User: My target is an archaeal protein containing an oligopeptide/dipeptide ABC transporter C-terminal domain, and my binder is an antibody Fv.

Target: MNMLKCVEAGCDYEETLPGHCGRPMHIEGNALWCHMGPSCKMGNPEKPPTRAIPEHHGKPMEIA

Starting design: VH: QVQLVQSGAEVKKPGASVKVSCKAFGYTFTEYHIHWVRQAPGQGLEWVGWIFPKLPISIYAQKFQGRVTMTRDTSISTAYMELSRLRSDDTAVYYCARTEDGFPFSPFAYWGQGTMVTVSS VL: DIQMTQSPSSVSASVGDRVTIACQASQSVYNDVNWYQQRPGKAPQLLIYKASTLQSGVPSRFSGSGSGTDFTLTINSLQPEDFATYYCQQAFFTPRTFGGGTKLEIK

Folding the sequences together gives this model.
Amino acid sequence: MNMLKCVEAGCDYEETLPGHCGRPMHIEGNALWCHMGPSCKMGNPEKPPTRAIPEHHGKPMEIA
Amino acid sequence: QVQLVQSGAEVKKPGASVKVSCKAFGYTFTEYHIHWVRQAPGQGLEWVGWIFPKLPISIYAQKFQGRVTMTRDTSISTAYMELSRLRSDDTAVYYCARTEDGFPFSPFAYWGQGTMVTVSS
Amino acid sequence: DIQMTQSPSSVSASVGDRVTIACQASQSVYNDVNWYQQRPGKAPQLLIYKASTLQSGVPSRFSGSGSGTDFTLTINSLQPEDFATYYCQQAFFTPRTFGGGTKLEIK
Repeated sequence: MNMLKCVEAGCDYEETLPGHCGRPMHIEGNALWCHMGPSCKMGNPEKPPTRAIPEHHGKPMEIA
Repeated sequence: QVQLVQSGAEVKKPGASVKVSCKAFGYTFTEYHIHWVRQAPGQGLEWVGWIFPKLPISIYAQKFQGRVTMTRDTSISTAYMELSRLRSDDTAVYYCARTEDGFPFSPFAYWGQGTMVTVSS
Repeated sequence: DIQMTQSPSSVSASVGDRVTIACQASQSVYNDVNWYQQRPGKAPQLLIYKASTLQSGVPSRFSGSGSGTDFTLTINSLQPEDFATYYCQQAFFTPRTFGGGTKLEIK
């Protein structure tokens, strides 16, 4: 299971990679994507179903 | 029945652009992602990005961001990849590939025959 | 980018042999690993997806295993048409990344 971790030195905060449509979300570019991409029901023709990468200490987290 | 047919070989000079086409047959073009993968002579495979023709929307590998544009024409079921500011290390066979199902993270089940792009002075 | 480290880079074998090819991801890709076969001068062809699922039309002598970071392609009882280059590919991260390939040659 992949975790998101805080990038701040000395911080040990982690959280699970968010899920959508029954699977962990993928990192594409600077966002999280539903594994269904543009085919996801939450999306629309002009906006893919993406979420901002969660932050900790004011910085986007990264895969641990 | 599913078939992807690519445009012919191209010879380009450094600094030019190339646009490779990939015409789809035997399925509903707008419902599947088209990925582009290249292979330099004697080398392995390198992913360039994908386009979902319905919207459209495209995602590119970071190393190509700013130099690659993926487009399509749904009236002729054709995807395109354009690579600009060509340099000699862009010499490769460029493949288009369709995913097994409608999801962008699905395997590449159907491949075009490849288009050789040669960049030389 | 996620590195897929494939080994060996080449292997020499005889018809009827069993061959095992390894692929290691630099971090977990779950079971999102695909295997492709590429014959000289041809486009790659999908063999296995999701680490262990055989693509339709692929002979049962091919099998895949693994999850997380360590993956294996096994070819039981090599046939003449199996002499090709094999690539693993992870499909969880962007960019999709391929192993360096394993060239399988006739001994």

Where does the antibody sit?

Reply: It covers strand residues His26, Ile27, Glu28 and Trp33 of the target, plus loop residues including Asn2, Arg23, Pro24 and Pro38. All structures and binding effects here are computed, not measured. Numbering runs sequentially along each chain, without an antibody numbering scheme.

User: What does heavy tryptophan 50 to arginine do?

Reply: Heavy Trp50, in CDR-H2, hydrogen-bonds to target Glu28 and rests against Trp33. The substitution is predicted to strengthen binding greatly, making this mutant the running best. Arginine forms a salt bridge with Glu28, which plausibly helps in this setting. Contacts also shift elsewhere, with heavy Phe103 reaching target Trp33 and Cys34.

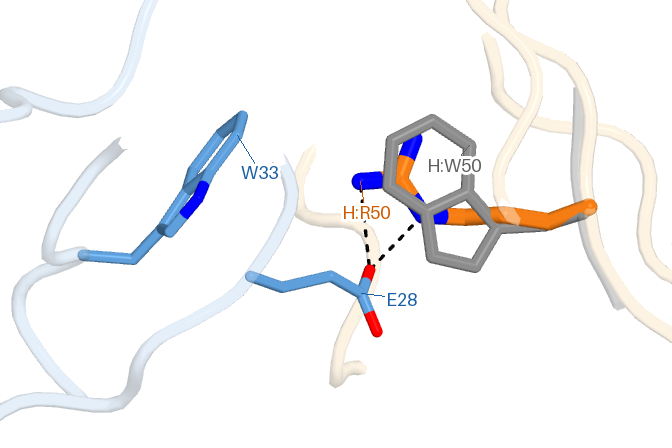
Heavy tryptophan 50 to arginine, overlaid in the new pose, with the old side chain gray, the new one orange, and target Glu28 and Trp33 blue. The close-ups each come from a single predicted structure, whose polar contacts are dashed; only those that persist from model to model count as bonds in the text.

User: What about light tyrosine 30 to tryptophan?

Reply: Light Tyr30, in CDR-L1, hydrogen-bonds to target Asn2 and lies against Arg23 and Pro24. The predicted effect is neutral, so the running best stays. Tryptophan keeps those contacts, suggesting that either aromatic ring suits this surface.

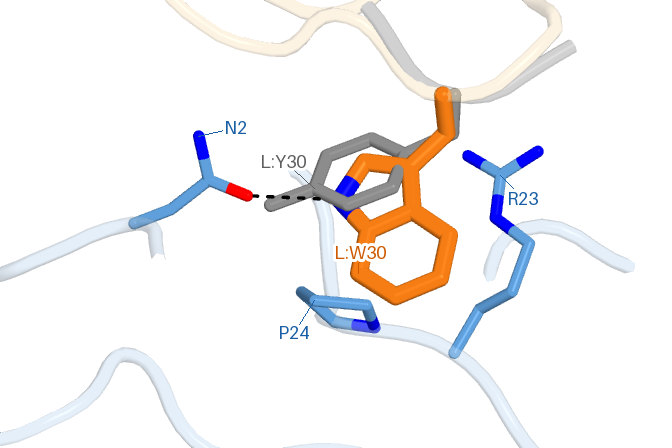
Light tyrosine 30 to tryptophan, with target Asn2, Arg23 and Pro24.

User: And heavy glycine 102 to serine?

Reply: This CDR-H3 glycine only grazes target Pro48. Predicted binding is essentially unchanged, and glycine stays. Serine merely brushes target Pro38 and Pro48, probably too lightly to matter.

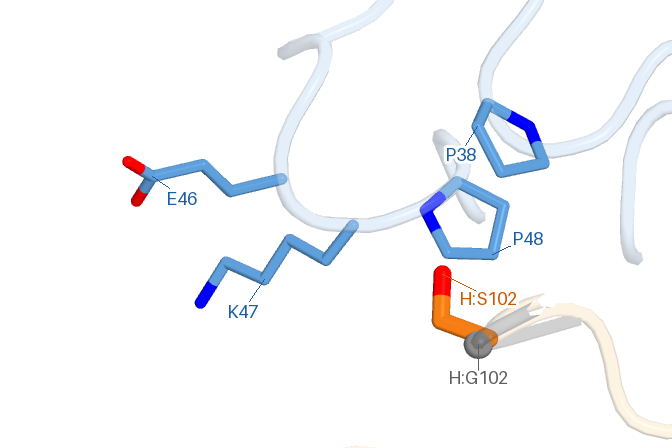
Heavy glycine 102 to serine, near target Pro38 and Pro48.

User: Light tyrosine 30 to lysine?

Reply: The tyrosine meets target Asn2, Arg23 and Pro24. This mutant is far less likely to bind, by the model, and cannot be placed reliably. Lysine removes the flat ring and would bring positive charge near Arg23, either of which could hurt.

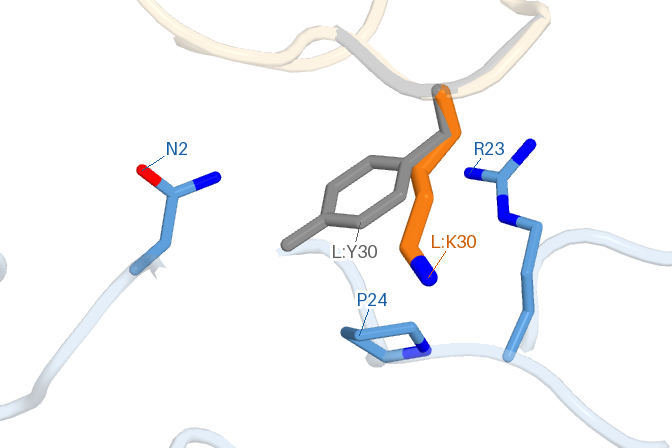
Light tyrosine 30 to lysine, overlaid on the earlier pose beside target Asn2, Arg23 and Pro24.

User: How about heavy isoleucine 59 to valine with heavy phenylalanine 103 to tyrosine?

Reply: Heavy Ile59, in CDR-H2, touches target Glu28, while heavy Phe103, in CDR-H3, spans target His26, Trp33, Cys34, His35, Gly37 and Pro38. The pair gives a predicted loss and is dropped. The shorter valine makes no stable contact, and tyrosine retains only Trp33, Gly37 and Pro38. Reduced packing may be responsible, but neither substitution can be blamed alone.

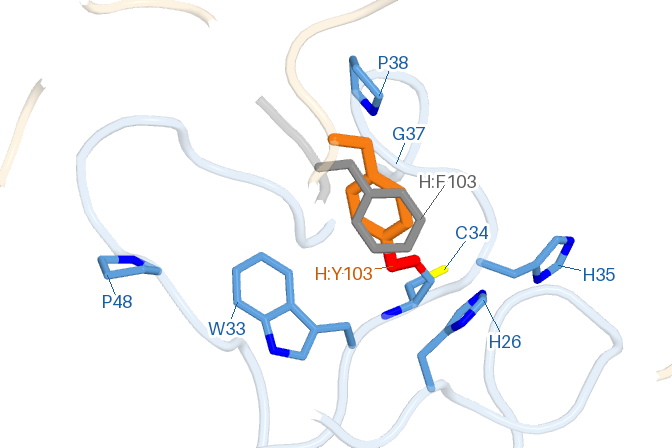
Heavy phenylalanine 103 to tyrosine, with target residues including His26, Trp33 and Pro38.

User: What happens with light aspartate 32 to serine?

Reply: Light Asp32, in CDR-L1, forms a salt bridge with target Arg23. The substitution is computed to be strongly unfavorable. Serine just skims target His26, and losing the charge pair is the likely cost.

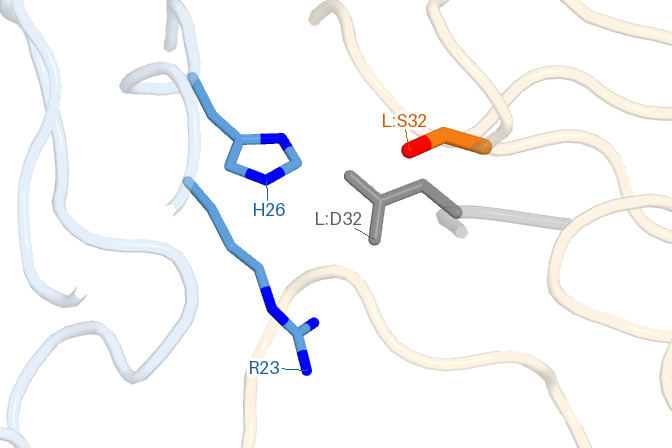
Light aspartate 32 to serine, with target Arg23 and His26.

User: Light tyrosine 30 to glutamate, together with light phenylalanine 92 to threonine?

Reply: The tyrosine contacts target Asn2, Arg23 and Pro24. Light Phe92, in CDR-L3, nestles among target Leu17, Pro24, Met25 and His26, its backbone hydrogen-bonding to His26. The predicted loss is large, and no dependable pose emerges. Replacing both rings with polar groups probably strips away packing, though their shares cannot be separated.

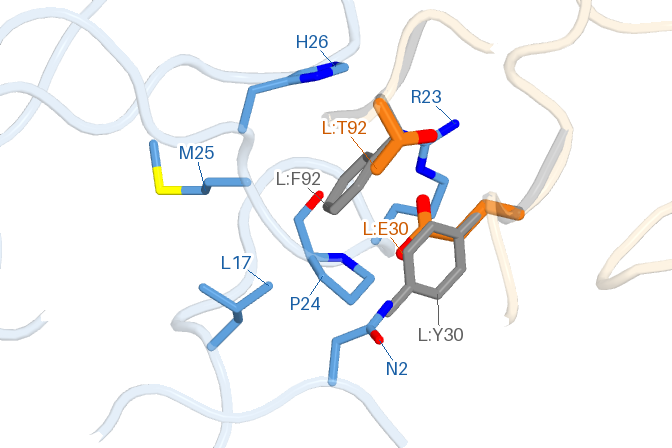
Light tyrosine 30 to glutamate and phenylalanine 92 to threonine, overlaid on the earlier pose near target Leu17, Arg23, Pro24 and His26.

User: And light aspartate 32 to histidine?

Reply: The aspartate pairs with target Arg23. Histidine is predicted to weaken binding sharply. The complex is too uncertain to assign contacts, but a bulkier, mostly neutral ring seems a poor partner for arginine here.

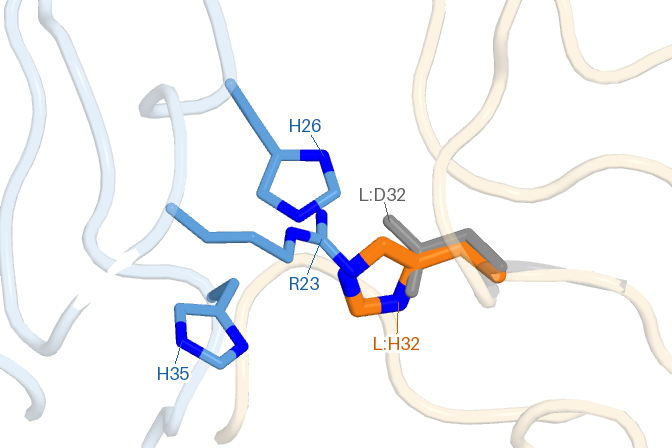
Light aspartate 32 to histidine, overlaid on the earlier pose beside target Arg23, His26 and His35.

User: What does light phenylalanine 92 to glutamine do?

Reply: The ring sits against target Leu17, Pro24, Met25 and His26. The predicted effect is strongly negative. Glutamine keeps the backbone bond to His26 and adds hydrogen bonds to target Arg23, His26 and the Met25 backbone. These apparently cannot replace hydrophobic packing, perhaps because polar groups must give up water to form them.

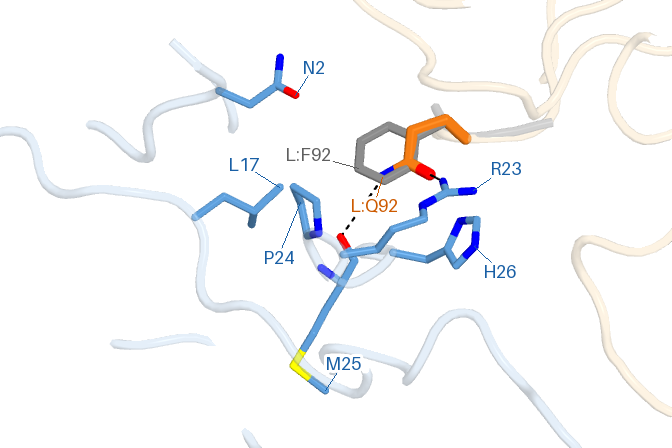
Light phenylalanine 92 to glutamine, with target Leu17, Arg23, Pro24, Met25 and His26.

User: How about light tyrosine 30 to tryptophan with light phenylalanine 93 to isoleucine?

Reply: The tyrosine meets target Asn2, Arg23 and Pro24, while light Phe93, in CDR-L3, touches target Asn2 and Ile63. The pair brings a predicted gain, and both substitutions join heavy Arg50 in the running best. Tryptophan preserves the tyrosine's contacts, and isoleucine fits against target Ile27 and Ile63, a plausible aliphatic match. Since tryptophan alone is neutral, the gain probably comes from isoleucine or the combination.

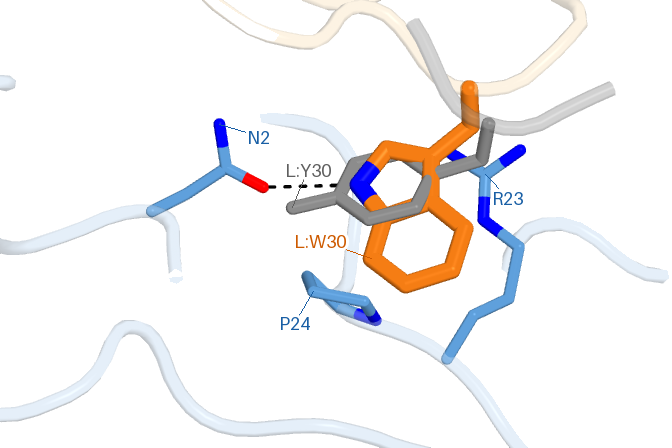
Light tyrosine 30 to tryptophan in the double mutant, with target Asn2, Arg23 and Pro24.

User: Heavy isoleucine 59 to arginine?

Reply: The isoleucine now rests on target Gly29. By the model, this mutant is much less likely to bind. Arginine touches target Glu28 without forming a salt bridge. Heavy Arg50 and light Arg96 already pair with that glutamate, so more positive charge may crowd it.

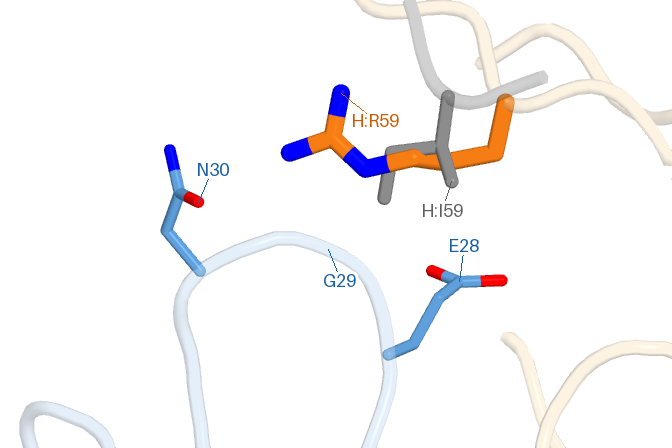
Heavy isoleucine 59 to arginine, with target Glu28, Gly29 and Asn30.

User: What about light aspartate 32 to serine in this background?

Reply: Here the aspartate bridges to target Arg23 and also touches His26. A large predicted loss follows. Serine hardly reaches either, and the salt bridge from light Arg96 to target Glu28 also disappears. The missing negative charge is again the likely cause.

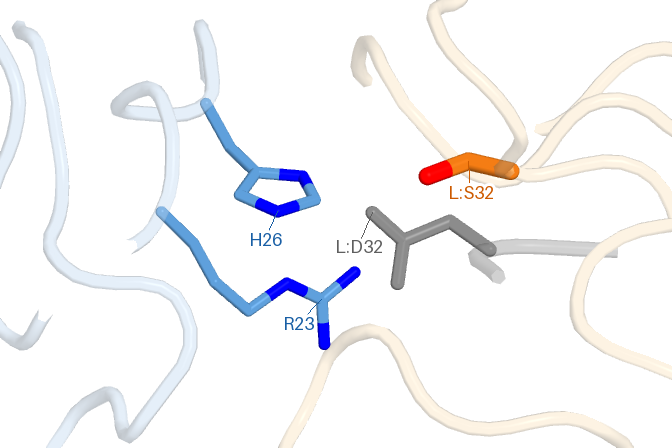
Light aspartate 32 to serine, beside target Arg23 and His26.

User: Light phenylalanine 92 to isoleucine, plus light isoleucine 93 to valine?

Reply: The phenylalanine contacts target Asn2, Leu17, Pro24 and His26, with backbone hydrogen bonds to His26 and Ile27. Light Ile93 touches target Ile27 and Ile63. Together the substitutions are computed to be highly unfavorable, leaving no trustworthy pose. Both side chains stay hydrophobic but shrink, so size and shape may matter, though neither change is isolated.

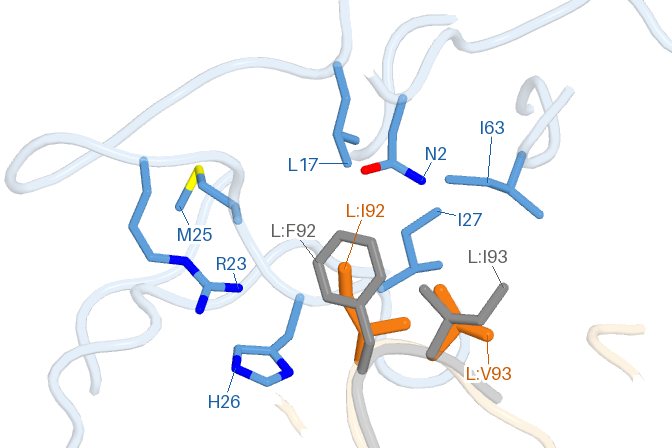
Light phenylalanine 92 to isoleucine and isoleucine 93 to valine, overlaid on the earlier pose near target Leu17, His26, Ile27 and Ile63.

User: And light aspartate 32 to alanine?

Reply: The aspartate engages target Arg23 and His26. Alanine is predicted to weaken binding greatly. The antibody's placement is uncertain, but a methyl group cannot form the salt bridge, which fits the serine and histidine results.

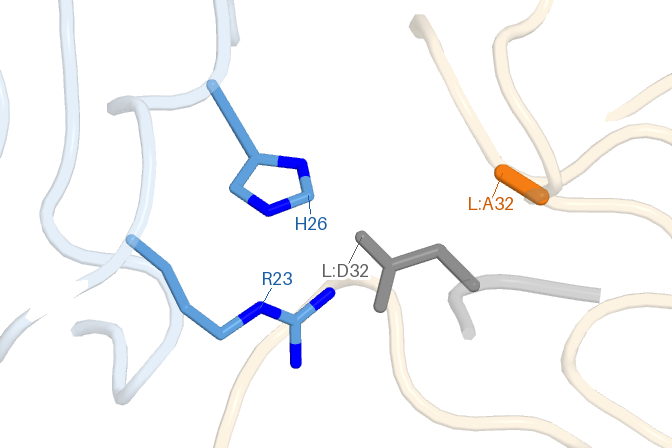
Light aspartate 32 to alanine, overlaid on the earlier pose beside target Arg23 and His26.

User: What does heavy arginine 50 to tryptophan do?

Reply: The arginine forms a salt bridge with target Glu28. The predicted effect of restoring tryptophan is positive, and this mutant becomes the running best. Tryptophan hydrogen-bonds to Glu28, and light Thr94 gains a hydrogen bond to the target Ile27 backbone. The preference at heavy position 50 thus seems to depend on the light-chain substitutions now present, though the contacts do not explain the reversal.

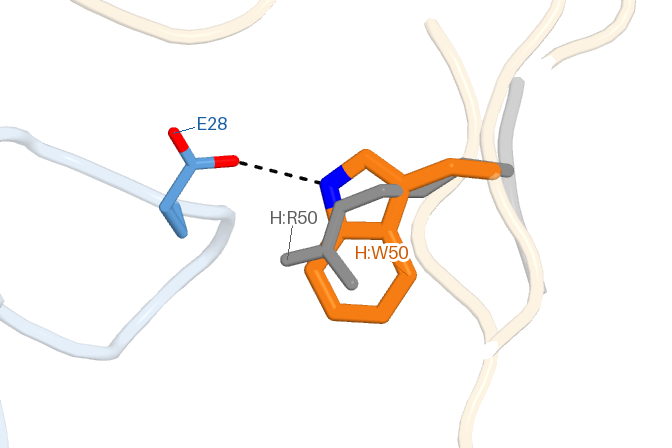
Heavy arginine 50 to tryptophan, with target Glu28.

User: Light phenylalanine 92 to lysine?

Reply: The ring still lies among target Asn2, Leu17, Pro24 and His26. The substitution gives a large predicted loss. The antibody shifts, with lysine touching target Ile63 and keeping the backbone bond to His26. A flexible, charged chain probably cannot fill the ring's place.

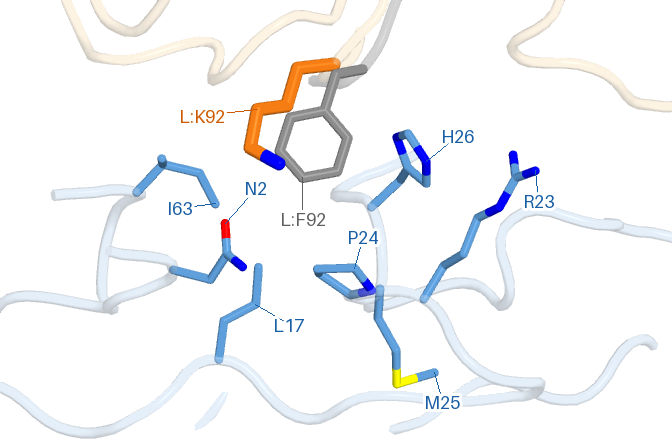
Light phenylalanine 92 to lysine, with target Leu17, Pro24, His26 and Ile63.

User: How about heavy phenylalanine 105 to tyrosine with light aspartate 32 to methionine?

Reply: Heavy Phe105, in CDR-H3, touches target His26, Glu28, Trp33 and His35, and the aspartate engages target Arg23 and His26. The pair is computed to be very unfavorable, so the running best stays. Tyrosine keeps His26 and His35 and hydrogen-bonds to the target backbone at Cys34, His35 and Gly37. Methionine touches His26 but loses the salt bridge. That loss fits the other light Asp32 mutants, while the tyrosine's own effect remains unknown.

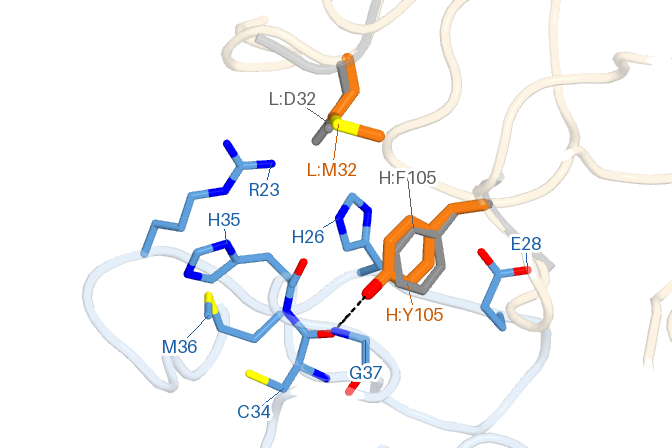
Heavy phenylalanine 105 to tyrosine and light aspartate 32 to methionine, near target Arg23, His26, Glu28 and His35.

User: Which design is best overall?

Reply: It is the one with light Trp30 and light Ile93, and the original tryptophan at heavy position 50. It is predicted to bind far better than the start, with a confidently modelled interface.

Final design: VH: QVQLVQSGAEVKKPGASVKVSCKAFGYTFTEYHIHWVRQAPGQGLEWVGWIFPKLPISIYAQKFQGRVTMTRDTSISTAYMELSRLRSDDTAVYYCARTEDGFPFSPFAYWGQGTMVTVSS VL: DIQMTQSPSSVSASVGDRVTIACQASQSVWNDVNWYQQRPGKAPQLLIYKASTLQSGVPSRFSGSGSGTDFTLTINSLQPEDFATYYCQQAFITPRTFGGGTKLEIK

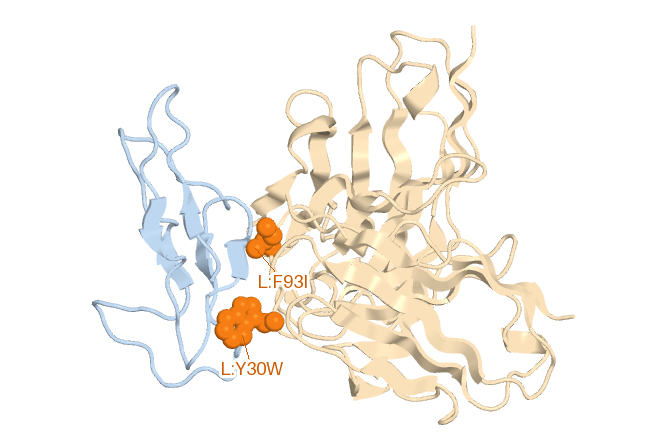
The final complex, with the target pale blue, the binder pale orange and side chains that differ from the start as orange spheres.

User: So what does this target want from a binder?

Reply: The predictions most clearly favor aspartate at light 32, opposite target Arg23, and phenylalanine at light 92, against target Leu17, Pro24 and His26. They also favor an aromatic ring at light 30 and, alongside tryptophan there, isoleucine at light 93 against target Ile27 and Ile63.

Target Glu28 is met by light Arg96 and a hydrogen-bond donor at heavy 50, where the choice between arginine and tryptophan depends on the background. Heavy Phe103, Pro104 and Phe105 supply nonpolar packing around target Trp33.

The predictions argue against removing the charge at light 32, placing lysine at light 30 or arginine at heavy 59, and trading the ring at light 92 for a polar or charged side chain, even one that adds hydrogen bonds.